# Changing a nanobody against ribosomal protein L18e

The starting design is a 119-residue nanobody, modelled with its three CDR loops and part of its framework against strands and helices of the target, 50S ribosomal protein L18e from a Candidatus Bathyarchaeota archaeon. Nothing here has been made or tested; structures and binding effects are all predictions.

Target: MSRSPELRSRAARKVLLAVEESAKHSRFWKSVEEILSKSRSRRAEVNIGKIARLTKPGDKIVVPGKVLGGGSIKHAVTVAALSFSSTALNKLRAAGCNVMQIDEFAKVEPKGSGVKIIV

Starting nanobody: QVQLVESGGGLVQAGGSLRLSCTASGRTLDNYQLAWFRQAPGKEREFLATVTPYVGTPYYMDSVKGRFTISRDKGKNTVYLQMDSLKPEDTAVYYCTAQDPRNPRNEYWGQGTQVTVSS

A model of the two together, with the target as the first chain:
């Protein structure tokens, strides 16, 4: 109980509400909603290296959690997440990646066509 | 096609402030991810701050957090970097960038503006 659940819960709740609306019209966003809704007290923590291995240039992905700075990436993708470590932010931007929150990304890709979920 | 023009650079004493502006022509930046980078002589290009499309959430590198503020004015198709408490190590050419969130390989760069901070 010592983690900062109120900040994470508030951010996650805002994102979940936005995703719930998108999920009414998209199987992709329904999948994201289900992952975010079923979290028991943890969110995904995904390192840059995993993103690099699972994507190709131009891909768009959702991480339902935090992106961490482990590993490297040399190609441009769009990454939507709940949060980014400082190291991850630097590495993603240096590689030409877009970074944004999941609810912001739902405005960019309301149907989620071609978007990958990485956990 | 987007053309970006930075302005507001110059010579300033340590502890002073400058506000950089970056104005786009060709199309609106409303839905673009906007960022500021800098490059000092003999160093690699450094990411400083970004503001997300639509919502406008800012992210900052630790080296400038609390001293620099990124913002956008959608009505003027302009992104700003307010730089306070300037230090000699902030001396660099400053670049604004705009990146299409739907196609991260489409990234536009300005020509750069020189900022020089004297002791």
């Amino acid at each position: 109980m010592s983690r900062s659940p109120e900040l994470r819960s508030r951010a996650a709740r805002k994102v979940l509400l936005a995703v719930e609306e998108s999920a009414k019209h998209s199987r992709f966003w329904k999948s994201v909603e289900e992952i975010l809704s079923k979290s028991r007290s943890r969110r995904a923590e995904v390192n840059i290296g995993k993103i690099a291995r699972l994507t190709k240039p131009g891909d768009k992905i959702v991480v339902p959690g935090k992106v961490l700075g482990g590993g490297s990436i040399k190609h441009a993708v769009t990454v939507a997440a709940l949060s980014f470590s400082s190291t991850a932010l630097n590495k993603l931007r240096a590689a030409g990646c877009n970074v944004m929150q999941i609810d912001e990304f739902a405005k960019v890709e309301p149907k989620g066509s071609g978007v990958k979920i990485i956990v | 096609q987007v053309q970006l023009v930075e302005s507001g650079g110059g010579l300033v004493q340590a502890g002073g402030s400058l506000r950089l502006s970056c104005t786009a022509s060709g199309r609106t930046l409303d839905n673009y991810q906007l960022a500021w980078f800098r490059q000092a002589p003999g160093k690699e290009r450094e990411f400083l701050a970004t503001v997300t499309p639509y919502v406008g959430t800012p992210y900052y590198m630790d080296s400038v957090k609390g001293r620099f503020t990124i913002s956008r004015d959608k009505g003027k198709n302009t992104v700003y970097l307010q730089m306070d408490s300037l230090k000699p190590e902030d001396t660099a050419v400053y670049y604004c960038t705009a990146q299409d969130p739907r196609n991260p390989r489409n990234e536009y760069w300005g020509q750069g503006t020189q900022v020089t901070v004297s002791s």

Numbering runs sequentially along each chain, without an antibody scheme. CDR1 meets target Asn98 and Val99, CDR2 lies along the helix carrying target Glu104, and CDR3 reaches target Thr78, Asn98 and Val108. The framework covers target Leu89, Asn90 and Arg93.

Each round makes one change to the current lead, the best nanobody so far.

## Round 1: P101R

How would you categorise P101R? Strongly affinity-reducing, by prediction.

Pro101 in CDR3 rests against target Val108, and its backbone hydrogen-bonds to target Thr78. Arginine yields no reliable binding pose, perhaps because its long, charged side chain suits this nonpolar spot poorly.

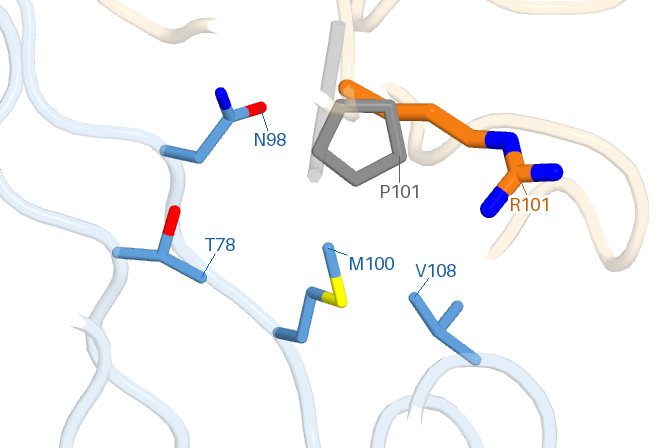
P101R near target Thr78, Asn98, Met100 and Val108, with the old side chain gray, the new one orange and target residues blue. Here and below, any dashes link polar atoms that lie close in one sampled model; only those that persist from model to model count as bonds in the text.

## Round 2: Y59H

Does Y59H strengthen, weaken or preserve binding? It weakens it greatly, by this estimate.

Tyr59 in CDR2 lies against target Leu89. Histidine's smaller, more polar ring may cover that leucine less well, and the complex becomes uncertain.

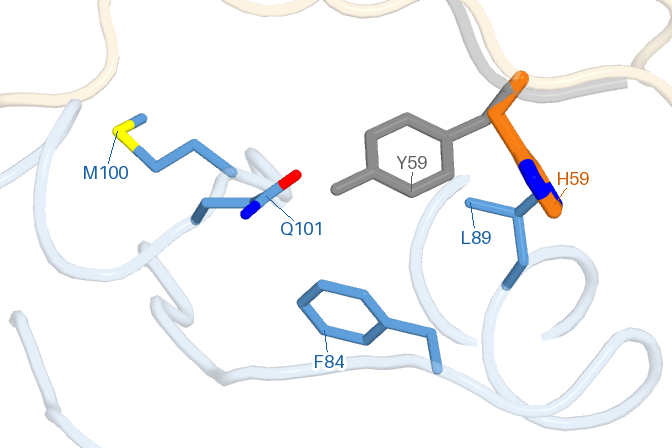
Y59H overlaid on the earlier pose, near target Phe84, Leu89, Met100 and Gln101.

## Round 3: V55N

Is V55N positive, negative or null for affinity? Strongly negative, the prediction says.

Val55 in CDR2 presses against target Glu104. Asparagine gives no dependable pose, suggesting that nonpolar contact matters here even beside a charged residue.

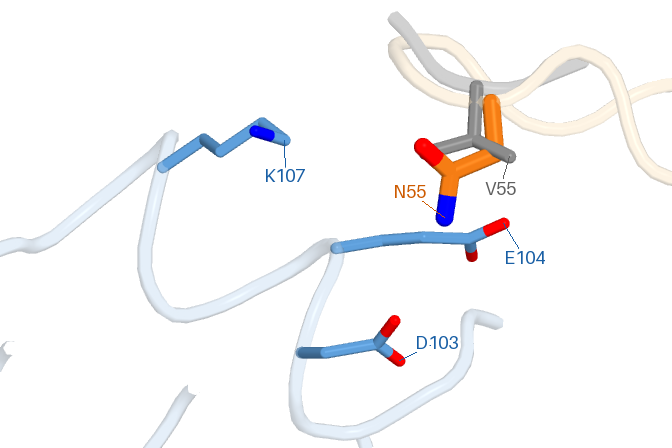
V55N overlaid on the earlier pose, near target Asp103, Glu104 and Lys107.

## Round 4: G56H

Does G56H bind more or less avidly than the current lead? Far less avidly, as modelled.

Gly56 in CDR2 only grazes target Glu104, yet histidine leaves the pose unresolved. The loop may need glycine's small size or backbone freedom.

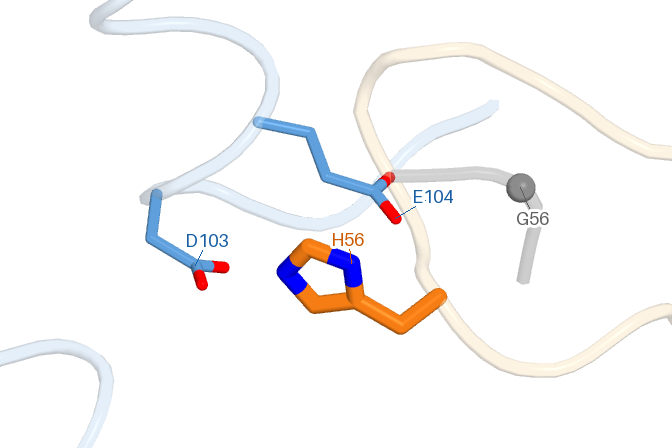
G56H overlaid on the earlier pose, near target Asp103 and Glu104.

## Round 5: P101Q

Is P101Q deleterious to binding? Yes, severely so in the prediction.

Glutamine replaces the proline beside target Thr78 and Val108, and no convincing complex emerges. Since glutamine is uncharged, polarity or side-chain flexibility may be the problem it shares with arginine.

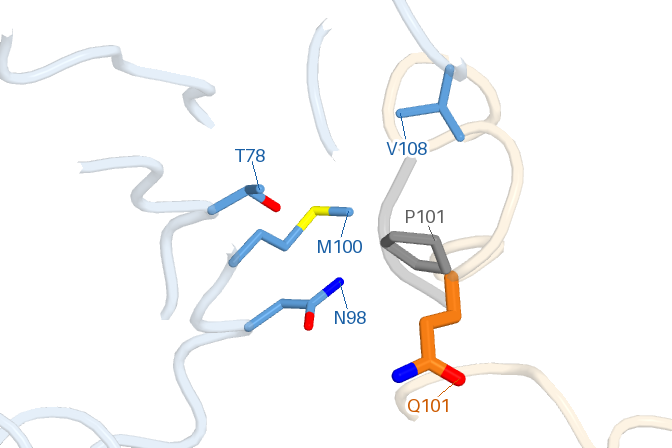
P101Q near target Thr78, Asn98, Met100 and Val108.

## Round 6: Q33M

Which category fits Q33M? About affinity-neutral, by prediction.

Gln33 in CDR1 touches target Asn98 and hydrogen-bonds to the backbone of target Val99. Methionine loses the bond but packs against both, plausibly an even trade. Target Met100 also swaps contact with binder Pro53 for binder Pro101. The current lead keeps glutamine.

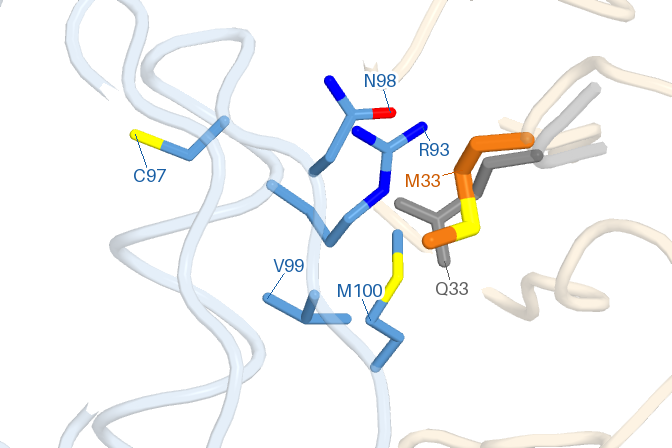
Q33M near target Arg93, Cys97, Asn98, Val99 and Met100.

## Round 7: Y54A

What is your best estimate for Y54A? It sharply weakens predicted binding.

Tyr54 in CDR2 covers target Lys107 and Val108. Alanine gives no settled pose, probably because a methyl group cannot replace the ring's broad surface.

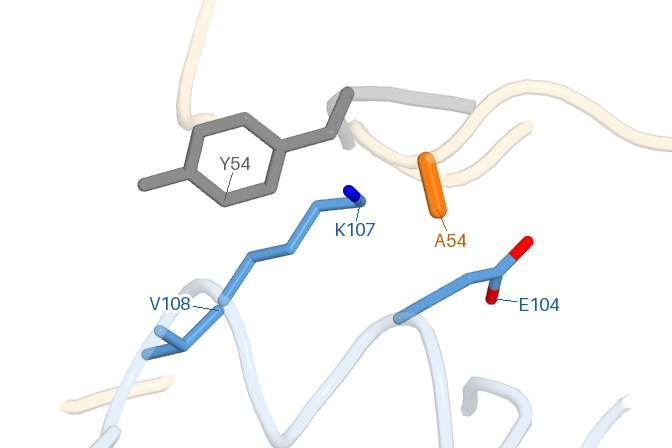
Y54A overlaid on the earlier pose, near target Glu104, Lys107 and Val108.

## Round 8: T50P

How would you rate T50P for affinity? Heavily negative, as computed.

Thr50 in CDR2 merely brushes target Arg93 and Val99, so lost contacts hardly explain why the pose becomes unreliable. Proline may distort the binder's own backbone.

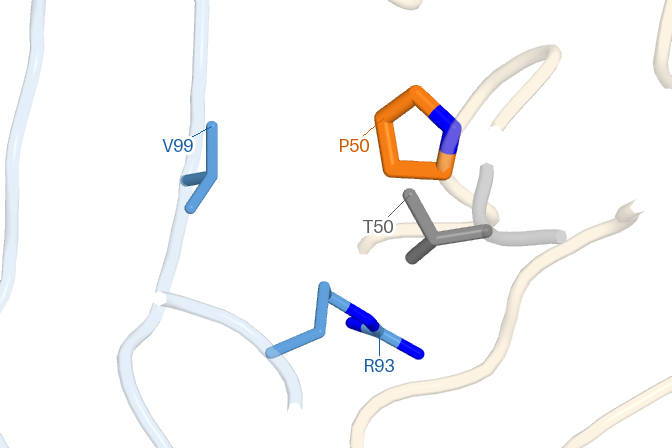
T50P near target Arg93 and Val99.

## Round 9: Q99F

Is the target held more or less avidly with Q99F? Much less avidly, in the model.

Gln99 in CDR3 hydrogen-bonds to target Arg93 and the backbone of target Gly96, and packs against target Asn98. Phenylalanine's bulky ring cannot form such bonds, which may explain the lack of a credible pose.

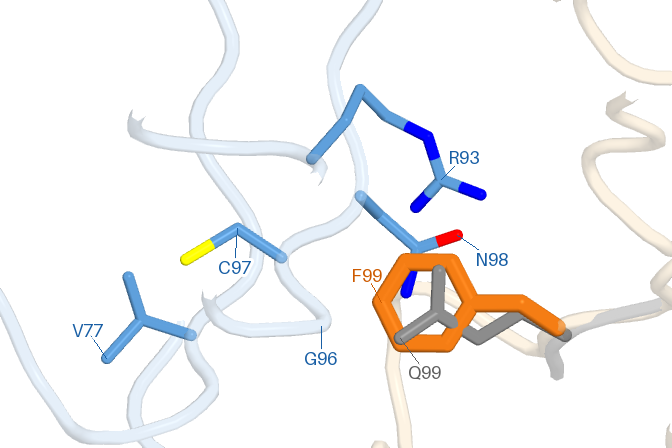
Q99F overlaid on the earlier pose, near target Val77, Arg93, Gly96, Cys97 and Asn98.

## Round 10: T52H

Does T52H harm binding? Yes, it is predicted to be very deleterious.

Thr52 in CDR2 fits against target Met100 and Glu104, hydrogen-bonding to the latter. Histidine leaves the placement uncertain; its ring may be too large to reproduce that arrangement.

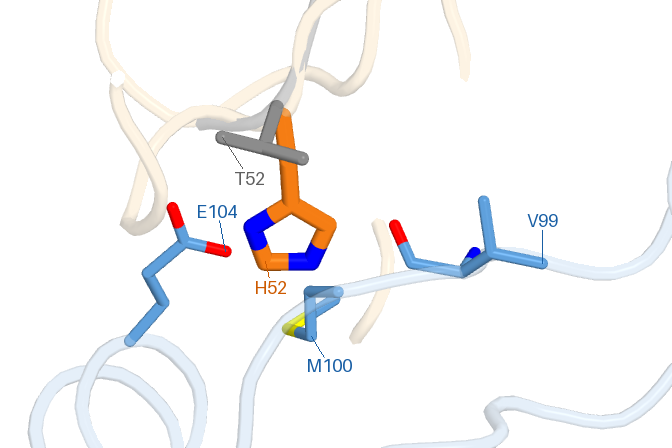
T52H overlaid on the earlier pose, near target Val99, Met100 and Glu104.

## Round 11: P53W

Does P53W enhance affinity, reduce it or leave it alone? A large reduction is predicted.

Pro53 in CDR2 touches target Met100. Tryptophan produces no trustworthy pose, possibly through crowding or loss of the loop shape that proline sets.

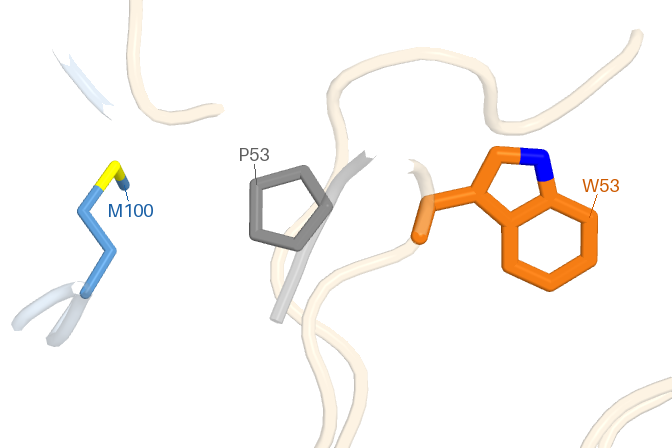
P53W overlaid on the earlier pose, beside target Met100.

## Round 12: R102Q

Would R102Q strengthen, weaken or preserve binding? It weakens it greatly, by this estimate.

Arg102 in CDR3 leans on target Val108. With glutamine, the model cannot place the binder reliably. Arginine's reach or charge may matter, but this change cannot separate them.

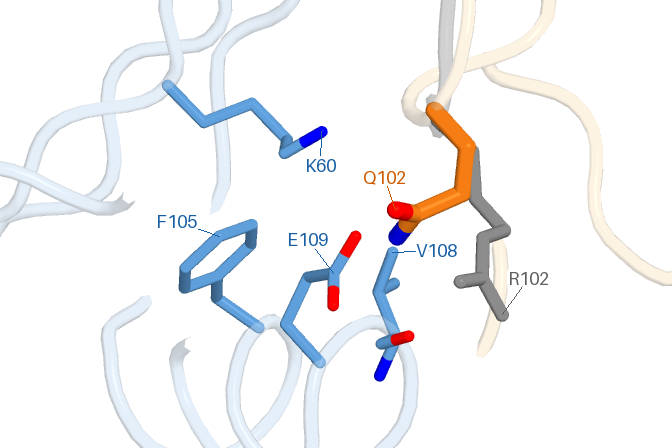
R102Q overlaid on the earlier pose, near target Lys60, Phe105, Val108 and Glu109.

## Round 13: G56F

Would you rate G56F positive, negative or null? Strongly negative for predicted affinity.

Phenylalanine replaces the glycine that skims target Glu104, and no firm pose results. Polar and nonpolar rings fare alike here, pointing to size or backbone geometry.

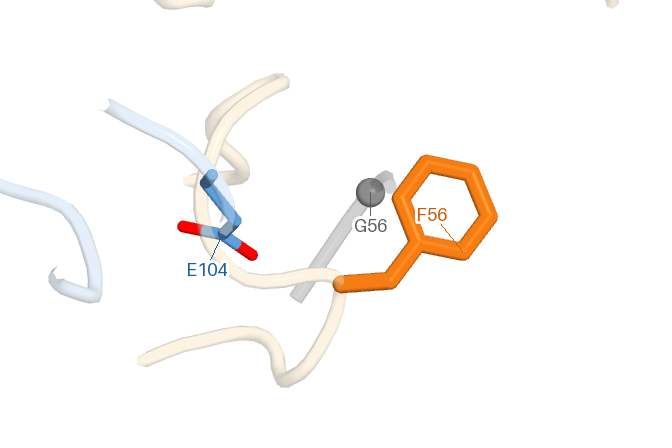
G56F overlaid on the earlier pose, beside target Glu104.

## Round 14: D100N

Does D100N bind more or less avidly than the current lead? More avidly, by prediction, and it becomes the current lead.

Asp100 in CDR3 makes a backbone hydrogen bond to target Asn98, which the new asparagine hardly touches. Binder Pro101 gains contact with target Asn98 and Met100, and binder Arg105 with target Gly58. Binder Pro53 and Tyr54 lose contact with target Met100 and Val108, respectively. The direct contact does not explain the gain; removing the charge may let CDR3 settle better.

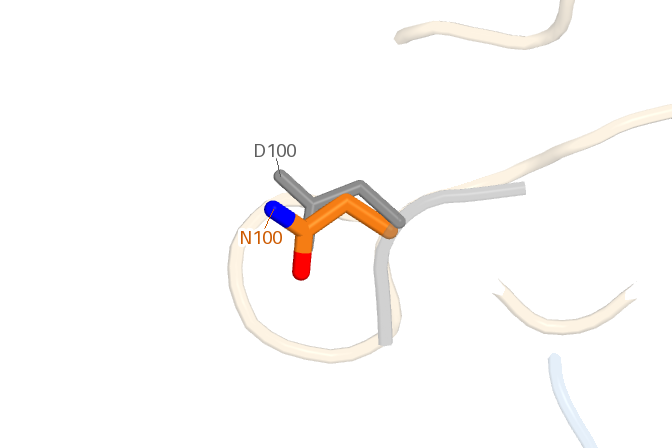
D100N, with no target residue close enough to be drawn.

## Round 15: T52P

Is T52P deleterious? Yes, predicted binding is weaker, so Thr52 stays.

Proline still packs against target Met100 and Glu104 but loses threonine's hydrogen bond to Glu104, a likely cost. Binder Pro104 gains contact with target Thr78, while binder Phe37, Pro101 and Arg102 lose contacts with target Arg93, Met100 and Lys60, respectively.

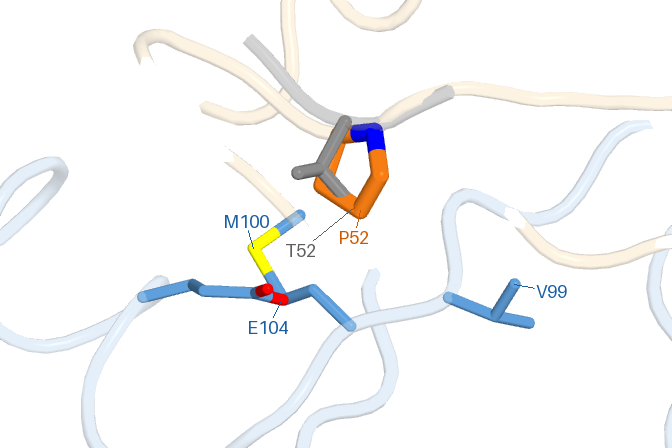
T52P near target Val99, Met100 and Glu104.

## Round 16: P101I

How would you categorise P101I? Affinity-enhancing, by prediction, so it joins D100N in the current lead.

Isoleucine keeps proline's packing against target Met100 and Val108, though not its contacts with target Thr78 and Asn98 in this model. Binder Tyr54 gains packing against target Glu104 and Lys107, plus a backbone hydrogen bond to Glu104. Binder Gln33, Thr57 and Arg102 lose contacts with target Asn98, Glu104 and Lys60, respectively. This position seems to prefer nonpolar side chains, although arginine and glutamine were tried before D100N.

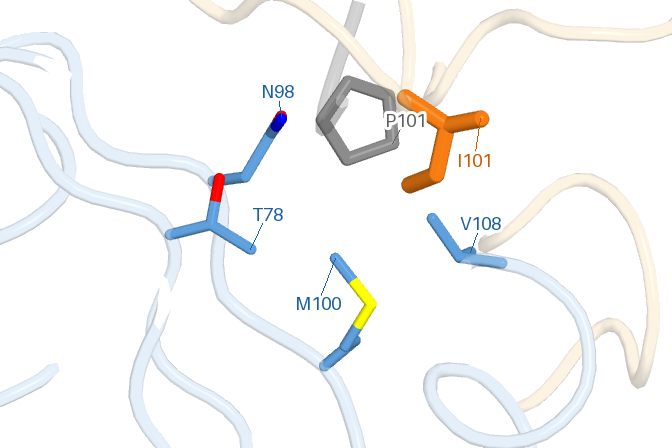
P101I near target Thr78, Asn98, Met100 and Val108.

## Round 17: V55F

What do you estimate V55F does to binding? It strengthens it, by this estimate, and is carried forward.

In the current lead, Val55 packs against target Asp103, Glu104 and Lys107, with a backbone hydrogen bond to Glu104. Phenylalanine keeps all of these and may cover the side chains' carbon atoms more fully. Binder Gln33 gains packing against target Asn98 and Val99, and binder Tyr59 against Val99, while binder Asp62 loses a hydrogen bond to target Ser86.

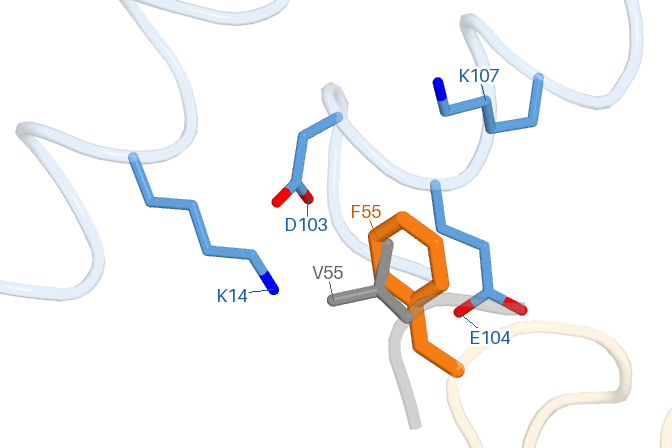
V55F near target Lys14, Asp103, Glu104 and Lys107.

## The resulting design

The best design combines D100N, P101I and V55F and is predicted to bind far better than the start. Its interface is confidently modelled, and again includes backbone hydrogen bonds from binder positions 100, 101 and 102 to target Asn98, Thr78 and Lys60, respectively.

Final nanobody: QVQLVESGGGLVQAGGSLRLSCTASGRTLDNYQLAWFRQAPGKEREFLATVTPYFGTPYYMDSVKGRFTISRDKGKNTVYLQMDSLKPEDTAVYYCTAQNIRNPRNEYWGQGTQVTVSS

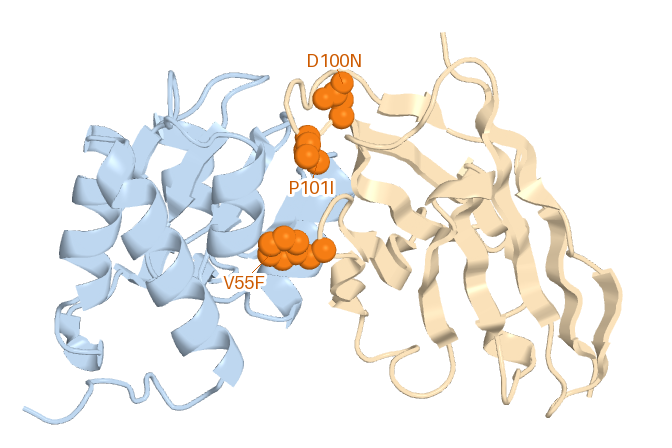
The final complex, with the target pale blue, the binder pale orange and side chains that differ from the start as orange spheres.

## What this target wants

The predictions favor nonpolar cover over target Met100, Val108 and the neighbouring helix surface, supplied by binder Ile101, Tyr54 and Phe55. They also favor binder Tyr59 over target Leu89, where framework Phe47 and Met61 lie too.

Among polar binder residues, they favor Thr52 bonding to target Glu104, Gln99 bonding to target Gly96, Arg102 beside target Val108, and asparagine over aspartate at 100. Binder position 33 accepts glutamine or methionine.

The predictions argue against polar replacements at binder positions 55 and 101, bulky rings at 52, 53, 56 and 99, proline at 50 and 52, and smaller side chains at 54, 59 and 102.